# Building a binder against the edge strand of a PARP-type domain

The target is a PARP-type domain-containing protein from Corallococcus, and the binder is a 69-residue minibinder.

Target sequence: MAIIIKGITRCRICGSGDLSLPYIGTSGMAFPKGDELHPYCDALLHLDCLARWPHRERFSRGYFDRRRDDPDRSNGVLLAERRTWLLRCGPASPDAEPYFAEVLLIDWPMRLYSRWAQWDDYVAQGYGQRLSGEALMAAGQVMSEVRQVAPTLEVLGALRQQALTQPSPGGSER

Starting binder sequence: VDDDDGGRIHFDLEVTDQEELIKFLEELKEILEEYPGLDDVVLVFWDEDKKKYHVTIVNNNDNDDDLKF

This is the structural model for those sequences.
């Protein structure tokens, strides 16, 4: 979890504290102490700085892999998987009402997060509200593919029901 | 529209000393990270009219307009 204090916290790449420029907070320790990328965990990073950063792809892969492989099912149930993105929704429990959907990008160390009820607007255009430049273009390419799979909240709900009722390896009988 | 705000926390702090502020926020972060977090950012700014720090816990790219700066 990144702590961002206006006027104090600075981008780990450029050292600027300008929050009028598009940015993200990186969340979680994808890289251990001793790794050169560790200082960029739980940090403020400007999107333009990320776009020009030589370590972006390796750093983003680390965040993608960590969230993909996290055994904690509170991160959600997988709805679709491609080489460059994942679609999940949560909570994973069939007894709970869904309240979010998220798209993970392999090339950017961020998730595109939507409240469940907002999915129609989010998948169409809402994902881009806080993005700019190369990040916006990359998200747009991914979200065009996501729209082919889950164009509406109704379809997203059907994918969730299928994923929650699919038998796991070793045989859920329900 | 969507009233389910279970992961988002808003509050004000009367702390004016920057070192005390940072210490509190680091302790808050440790508490929040004990739970499987849906939240990416603790966002903090000084409200000049109220003379308090405003603290919000949010996700990146959340489409809630209250998160614009």
């Amino acid at each position: 979890m990144a702590i961002i204090i206006k006027g104090i916290t600075r981008c780990r790449i450029c050292g600027s504290g300008d929050l009028s420029l598009p940015y993200i907070g990186t969340s979680g320790m994808a890289f251990p102490k001793g790794d050169e990328l560790h200082p960029y965990c739980d940090a403020l990073l400007h999107l333009d700085c990320l776009a020009r950063w030589p370590h972006r792809e390796r750093f983003s892969r680390g965040y993608f892999d960590r969230r993909r492989d996290d055994p904690d099912r509170s991160n959600g149930v997988l709805l679709a998987e491609r080489r460059t993105w994942l679609l999940r929704c949560g909570p994973a429990s069939p007894d709970a009402e869904p309240y979010f959907a998220e798209v993970l990008l392999i090339d950017w160390p961020m998730r595109l997060y939507s409240r469940w009820a907002q999915w129609d607007d989010y998948v169409a255009q809402g994902y881009g509200q806080r993005l700019s430049g190369e990040a916006l273009m990359a998200a747009g390419q991914v979200m065009s593919e996501v729209r082919q799979v889950a164009p509406t909240l109704e379809v997203l709900g059907a994918l969730r029901q299928q994923a929650l009722t699919q038998p796991s390896p070793g045989g859920s009988e329900r | 529209v969507d009233d389910d705000d279970g992961g988002r926390i808003h509050f004000d702090l009367e702390v004016t000393d920057q070192e005390e502020l940072i210490k509190f926020l680091e302790e808050l972060k440790e508490i929040l990270e004990e739970y499987p977090g849906l939240d990416d950012v603790v966002l903090v700014f000084w409200d000049e009219d109220k003379k308090k720090y405003h603290v919000t816990i949010v996700n990146n790219n959340d489409n809630d307009d209250d998160l614009k700066f």

The structures below, and the direction in which each change moves binding, are computed predictions that no measurement has confirmed.

## Helix 1 and strand 2 against the target's first strand

The first design carries Leu25Val + Leu67Ala. Leu25 sits on the binder's helix 1 and packs against Ile3 and Ile5 of the target, two greasy residues on its first strand. Leu67, in the binder's C-terminal tail, makes only slight contact with the target's Arg130. Together the two substitutions are predicted to be harmful, and the starting binder remains the incumbent. Val25 still reaches Ile3 but no longer Ile5, while Ala67 lies loosely near Tyr23 and Arg130. The binder's Asp40 also gives up its backbone pairing with the target's Ala2. Lost greasy contact from the smaller valine is a likely part of the cause, though the pair cannot be separated.

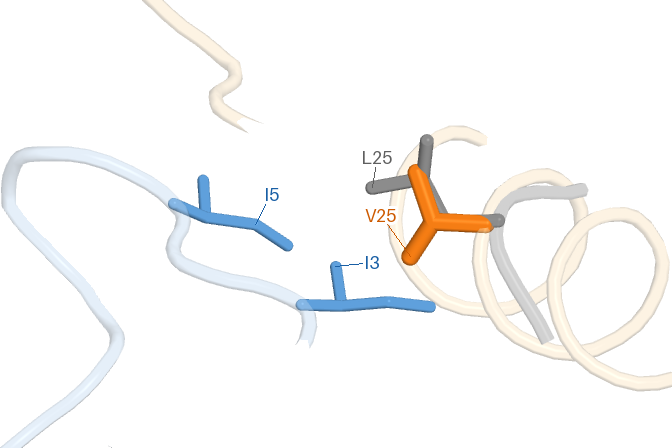
Close-up of Leu25Val, with the old side chain in gray, the new one in orange and the target's Ile3 and Ile5 in blue. Here and below, any dashes link polar atoms that lie close in one sampled model; the text follows the consensus of the predictions, so the two can differ.

Next comes Val44His alone. Val44 lies on the binder's strand 2, where its backbone pairs with the target's Ile4 and Lys6 and its side chain packs on Ile5. This substitution is predicted to be strongly harmful, so the incumbent stays. The model no longer places the binder reliably, which leaves no new contacts to interpret. Histidine is more polar than valine and probably suits the greasy surface of Ile5 poorly.

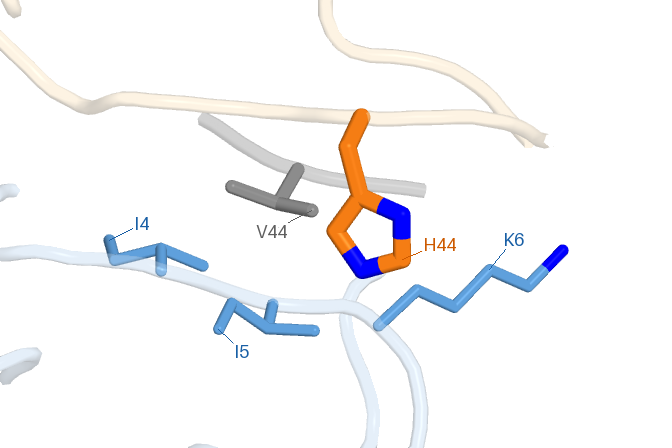
Close-up of Val44His, with the target's Ile4, Ile5 and Lys6.

Leu25Ile + Asn59Trp returns to helix 1 and adds a change in a loop. In the incumbent, Leu25 covers Ile3 and Ile5, while Asn59 hydrogen-bonds to the target's Arg111 and packs on Tyr113. The prediction for this pair is again harmful, and neither substitution is kept. Ile25 holds Ile3 but loses Ile5, just as valine does, and Trp59 finds no lasting partner on the target. The whole binder shifts, and its Glu26, Glu33 and Leu38 each lose packing. Isoleucine is as greasy as leucine but differently branched, so shape may matter at position 25; the tryptophan could equally be responsible.

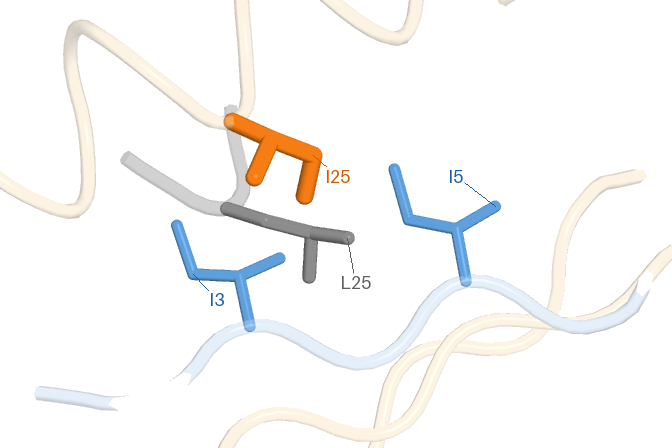
Close-up of Leu25Ile, with the target's Ile3 and Ile5.

## The start of helix 1 and the C-terminal tail

Leu21Ala + Phe69Leu changes one residue on helix 1 and the last residue of the chain. Leu21 grazes the target's Ile5, and Phe69 packs on the ring of Tyr23. The pair is predicted to be harmful, and the incumbent is unchanged. Ala21 touches nothing steadily, and Leu69 has left Tyr23 for a loose contact with Lys6. Both new side chains are smaller, and Leu69 has no aromatic ring to set against Tyr23, so reduced greasy contact is a plausible reason. How much each substitution contributes is unknown.

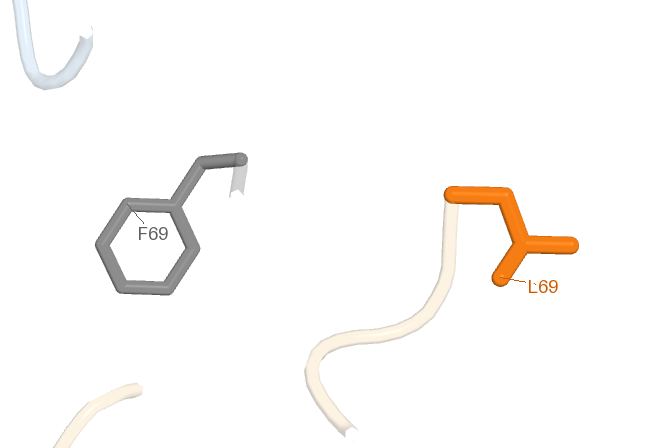
Close-up of Phe69Leu, with the old binder laid onto the new pose and no target residue close enough to be drawn.

In the following design, Phe45Met + Leu67Lys, the first change is on strand 2, where Phe45 packs along the target's Lys6. The second is in the tail, where Leu67 has its slight contact with Arg130. This combination is predicted to be harmless, neither better nor worse than the incumbent, which is retained. Met45 still packs on Lys6. Lys67 has no steady partner, and the neighboring Phe69 loses Tyr23. Methionine is also large and greasy, which may be why it can stand in for phenylalanine here.

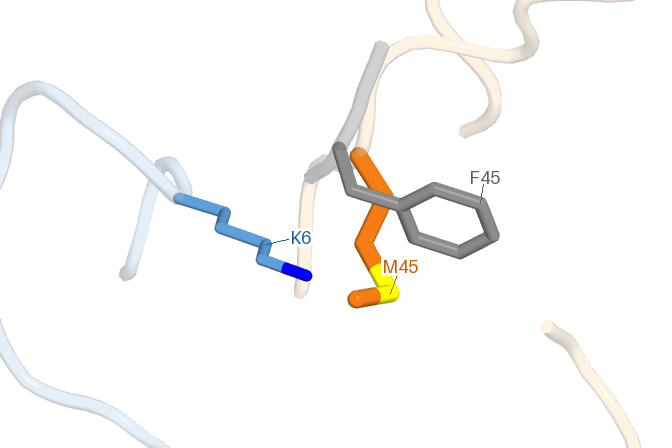
Close-up of Phe45Met, with the target's Lys6.

Leu21Trp then tests position 21 by itself, starting again from a leucine that lies at the margin of Ile5. A strongly harmful effect is predicted, and the leucine stays. No reliable placement of the binder emerges, so its contacts cannot be compared. Tryptophan is much bulkier than leucine, and the likeliest explanation is that there is no room for it between helix and target.

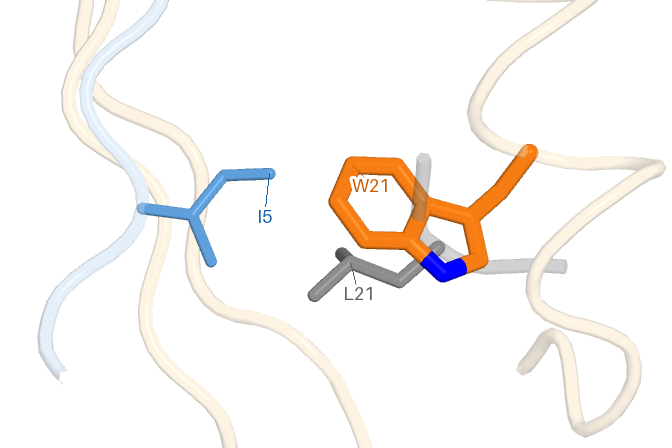
Close-up of Leu21Trp, with the target's Ile5.

## The loop between helix 1 and strand 2

Leu38Lys falls in the loop joining helix 1 to strand 2. Leu38 packs on the target's Tyr99 and Phe100, and its backbone hydrogen-bonds to Arg111. The substitution is predicted to be helpful, and the design carrying Lys38 becomes the incumbent. Lys38 itself settles on no target residue, but the binder shifts. Its Phe69 now packs on Ile4, and the backbone of Leu67 hydrogen-bonds to Tyr23, while Asp40 loses its salt bridge with Arg111. The gain may come from this resettling of the tail, since the new side chain's own contacts do not account for it.

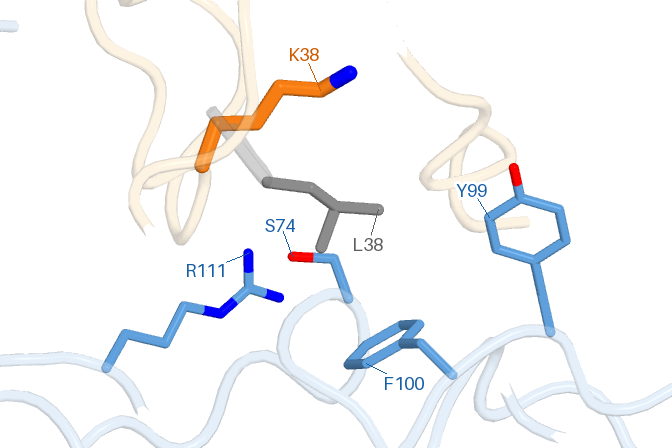
Close-up of Leu38Lys, with the target's Ser74, Tyr99, Phe100 and Arg111.

On this new background comes Glu33Phe, near the end of helix 1. The side chain of Glu33 hydrogen-bonds to the backbone of the target's Met1 and packs on that residue, but it also sits near Asp42, which carries the same negative charge. The change is predicted to be harmless, and with no gain to show, Glu33 remains. Phe33 makes no steady contact, while Lys38 now forms a salt bridge with the target's Asp72. Relief from the like charge of Asp42 may offset the lost hydrogen bond.

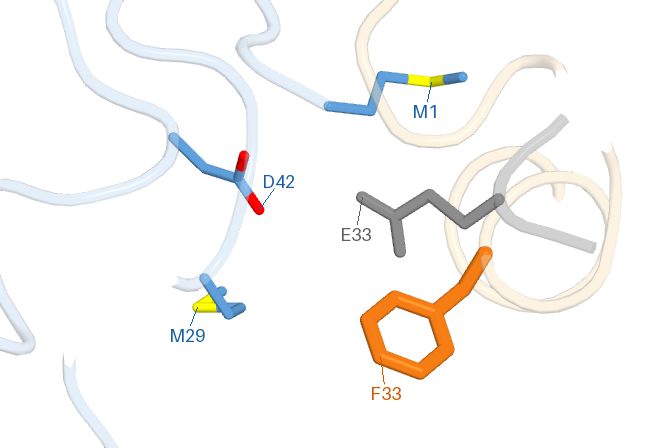
Close-up of Glu33Phe, with the target's Met1, Met29 and Asp42.

Gly37Ser + Asn63Ile alters two loops. Gly37 has no steady contact with the target, and Asn63 only skims Tyr113, Tyr122 and Gln129. The pair is predicted to be strongly harmful, and the incumbent keeps both original residues. Ile63 does find new packing, on Tyr23 and Arg130, and Ser37 lies close to Met1. Yet the binder moves, Glu33 loses its hydrogen bond to Met1, and the tail loses both its bond to Tyr23 and its packing on Ile4. The greasy isoleucine may compete with the tail for Tyr23, though Gly37Ser could also be at fault.

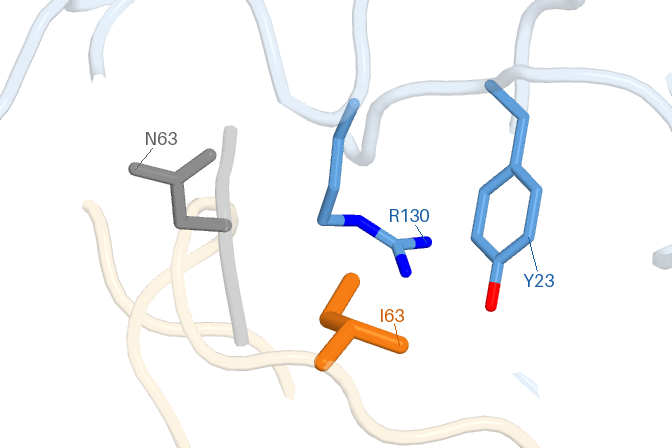
Close-up of Asn63Ile, with the old binder laid onto the new pose and the target's Tyr23 and Arg130.

## Strand 2, its flanking loop and the first turn of helix 1

Leu43His is a single change in the middle of strand 2, where Leu43 packs on the target's Ile4. It is predicted to be harmful, and Leu43 is kept. His43 turns to Tyr23 instead, packing on it and hydrogen-bonding to it. In exchange, Ile4 loses the packing of both residue 43 and Phe69, and the backbone bond from Leu67 to Tyr23 disappears. A polar ring is probably a poor replacement for a greasy side chain beside Ile4.

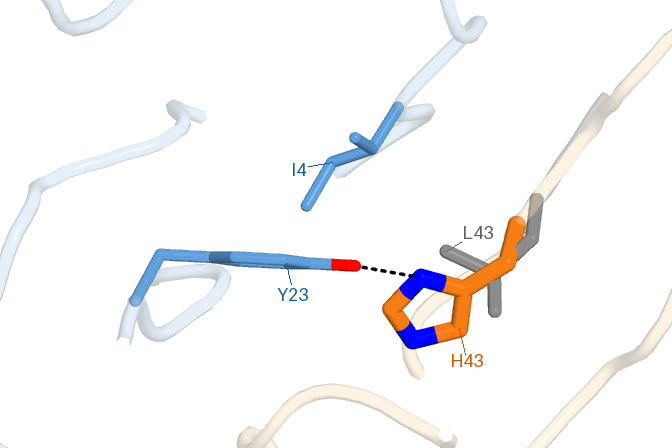
Close-up of Leu43His, with the target's Ile4 and Tyr23.

Lys29Arg + Asn61Phe pairs a helix 1 position with a loop position. Lys29 packs on Met1 and Ile3 and forms a salt bridge with Asp42, while Asn61 packs on Tyr113. The two together are predicted to be harmless, so the incumbent carries on without them. Arg29 keeps every contact of the lysine and adds a hydrogen bond to the backbone of Met1. Phe61 packs on Arg73 as well as Tyr113. Arginine has the same positive charge as lysine, which fits its acceptance opposite Asp42.

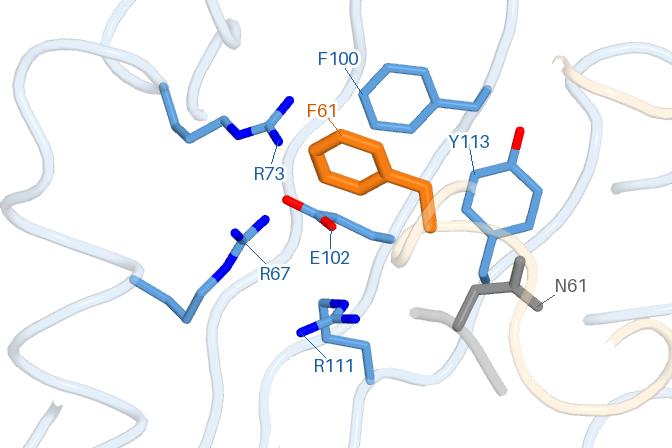
Close-up of Asn61Phe, with the old binder laid onto the new pose and the target's Arg67, Arg73, Phe100, Glu102, Arg111 and Tyr113.

Gln18Ile + Leu43Trp joins the start of helix 1 to the middle of strand 2. Gln18 packs on the target's Ile8, and Leu43 on Ile4. This pair is predicted to be strongly harmful, and both original residues stay. Surprisingly, Ile18 and Trp43 keep the contacts of the residues they replace. What goes is the tail: Phe69 no longer packs on Ile4 or Lys6, and Leu67 loses its bond to Tyr23. The bulk of Trp43 may crowd the tail out, but Gln18Ile cannot be cleared.

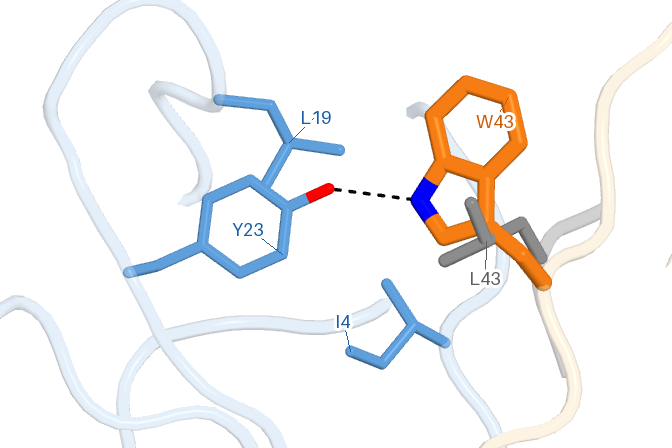
Close-up of Leu43Trp, with the target's Ile4, Leu19 and Tyr23.

Val41Pro + Leu67Ile affects the beginning of strand 2 and the tail. Val41 packs on Ile4, and the backbone of Leu67 hydrogen-bonds to Tyr23. The prediction is strongly harmful, and the incumbent stands. The binder cannot be placed with any assurance, so there are no new contacts to weigh. Proline lacks the backbone hydrogen that strands use for pairing, which makes it the likelier culprit, though the design does not isolate it.

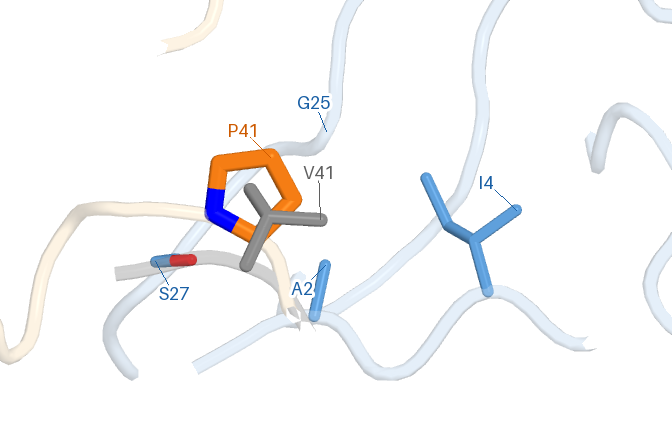
Close-up of Val41Pro, with the target's Ala2, Ile4, Gly25 and Ser27.

Gln18Met puts a different greasy residue at position 18, this time alone, where Gln18 packs on Ile8. It is predicted to be harmful, and glutamine remains. Met18 still packs on Ile8, but the binder shifts and Phe69 loses Ile4. Nothing at position 18 itself explains the result; the disturbed tail is the only visible clue.

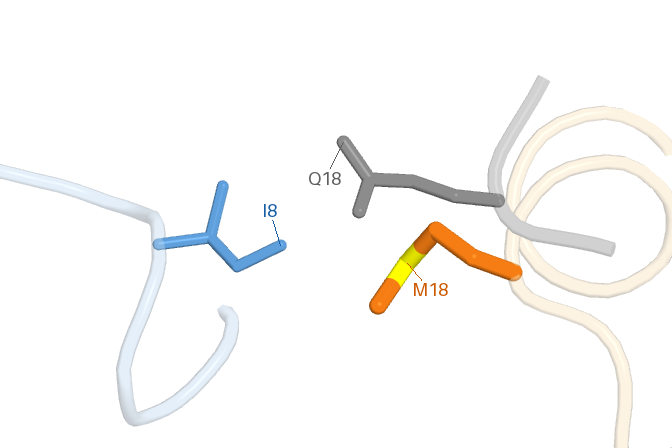
Close-up of Gln18Met, with the target's Ile8.

Val42Met + Asn61Lys returns to strand 2 and the loop at position 61. Val42 packs on Met1 and Ile3, and its backbone pairs with Ala2 and Ile4; Asn61 packs on Tyr113. The combination is predicted to be helpful, and both substitutions join Lys38 in the incumbent. Met42 preserves all the contacts of valine, and Lys29 gains a hydrogen bond to the backbone of Met1. Lys61 gives up Tyr113 and sits near the like-charged Arg73, which is no obvious advantage. Methionine's longer greasy side chain may help beside Met1 and Ile3, but the contacts do not settle which substitution matters.

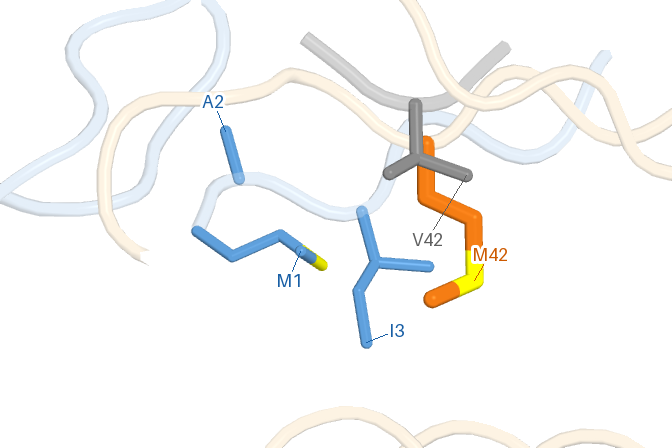
Close-up of Val42Met, with the target's Met1, Ala2 and Ile3.

## The final complex

The best design of the run carries Leu38Lys + Val42Met + Asn61Lys, and its predicted improvement over the starting binder is large.

Final binder sequence: VDDDDGGRIHFDLEVTDQEELIKFLEELKEILEEYPGKDDVMLVFWDEDKKKYHVTIVNNKDNDDDLKF

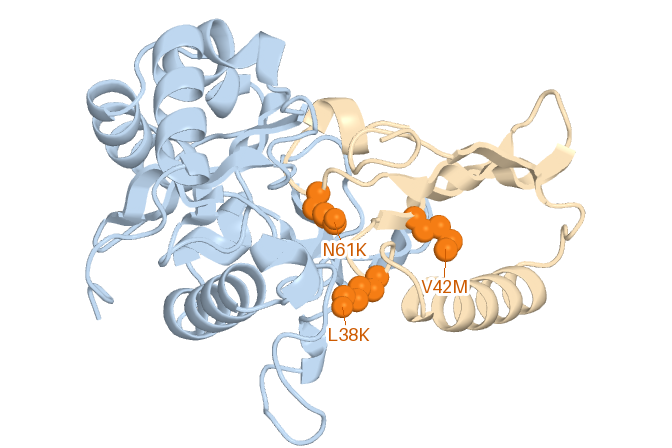
The whole final complex, with the target in pale blue, the binder in pale orange and the side chains that differ from the start as orange spheres.

## What this target wants from a binder

The predictions favor a binder that lays a strand along target residues 2 to 6 and covers their side chains with greasy ones. On strand 2, positions 41 to 44 carry this pairing and packing. Leucine at 43 is favored over histidine, and valine at 44 strongly so. Tryptophan at 43 and proline at 41 also look unwise, though each was tried only with a partner. Position 42 accepts methionine, at least alongside Lys61, and position 45 seems content with either phenylalanine or methionine.

On helix 1, the predictions favor leucine at 21 and 25, facing Ile3 and Ile5. Tryptophan at 21 is clearly disfavored; the smaller or rebranched alternatives at 21 and 25 fared poorly too, but always in company. Position 29 calls for a positive charge opposite Asp42, while position 33 tolerates either glutamate or phenylalanine. Glutamine at 18 is worth keeping over methionine, even though it faces a greasy residue.

In the loops, lysine is favored over leucine at 38, where acidic Asp70 and Asp72 lie within reach in some of the models. Position 61 looks permissive. The tail deserves protection: Leu67 and Phe69 contact Tyr23 and Ile4 in the final model, and several harmful designs disturb those contacts. That link is only a correlation, since some harmless changes disturb the tail as well.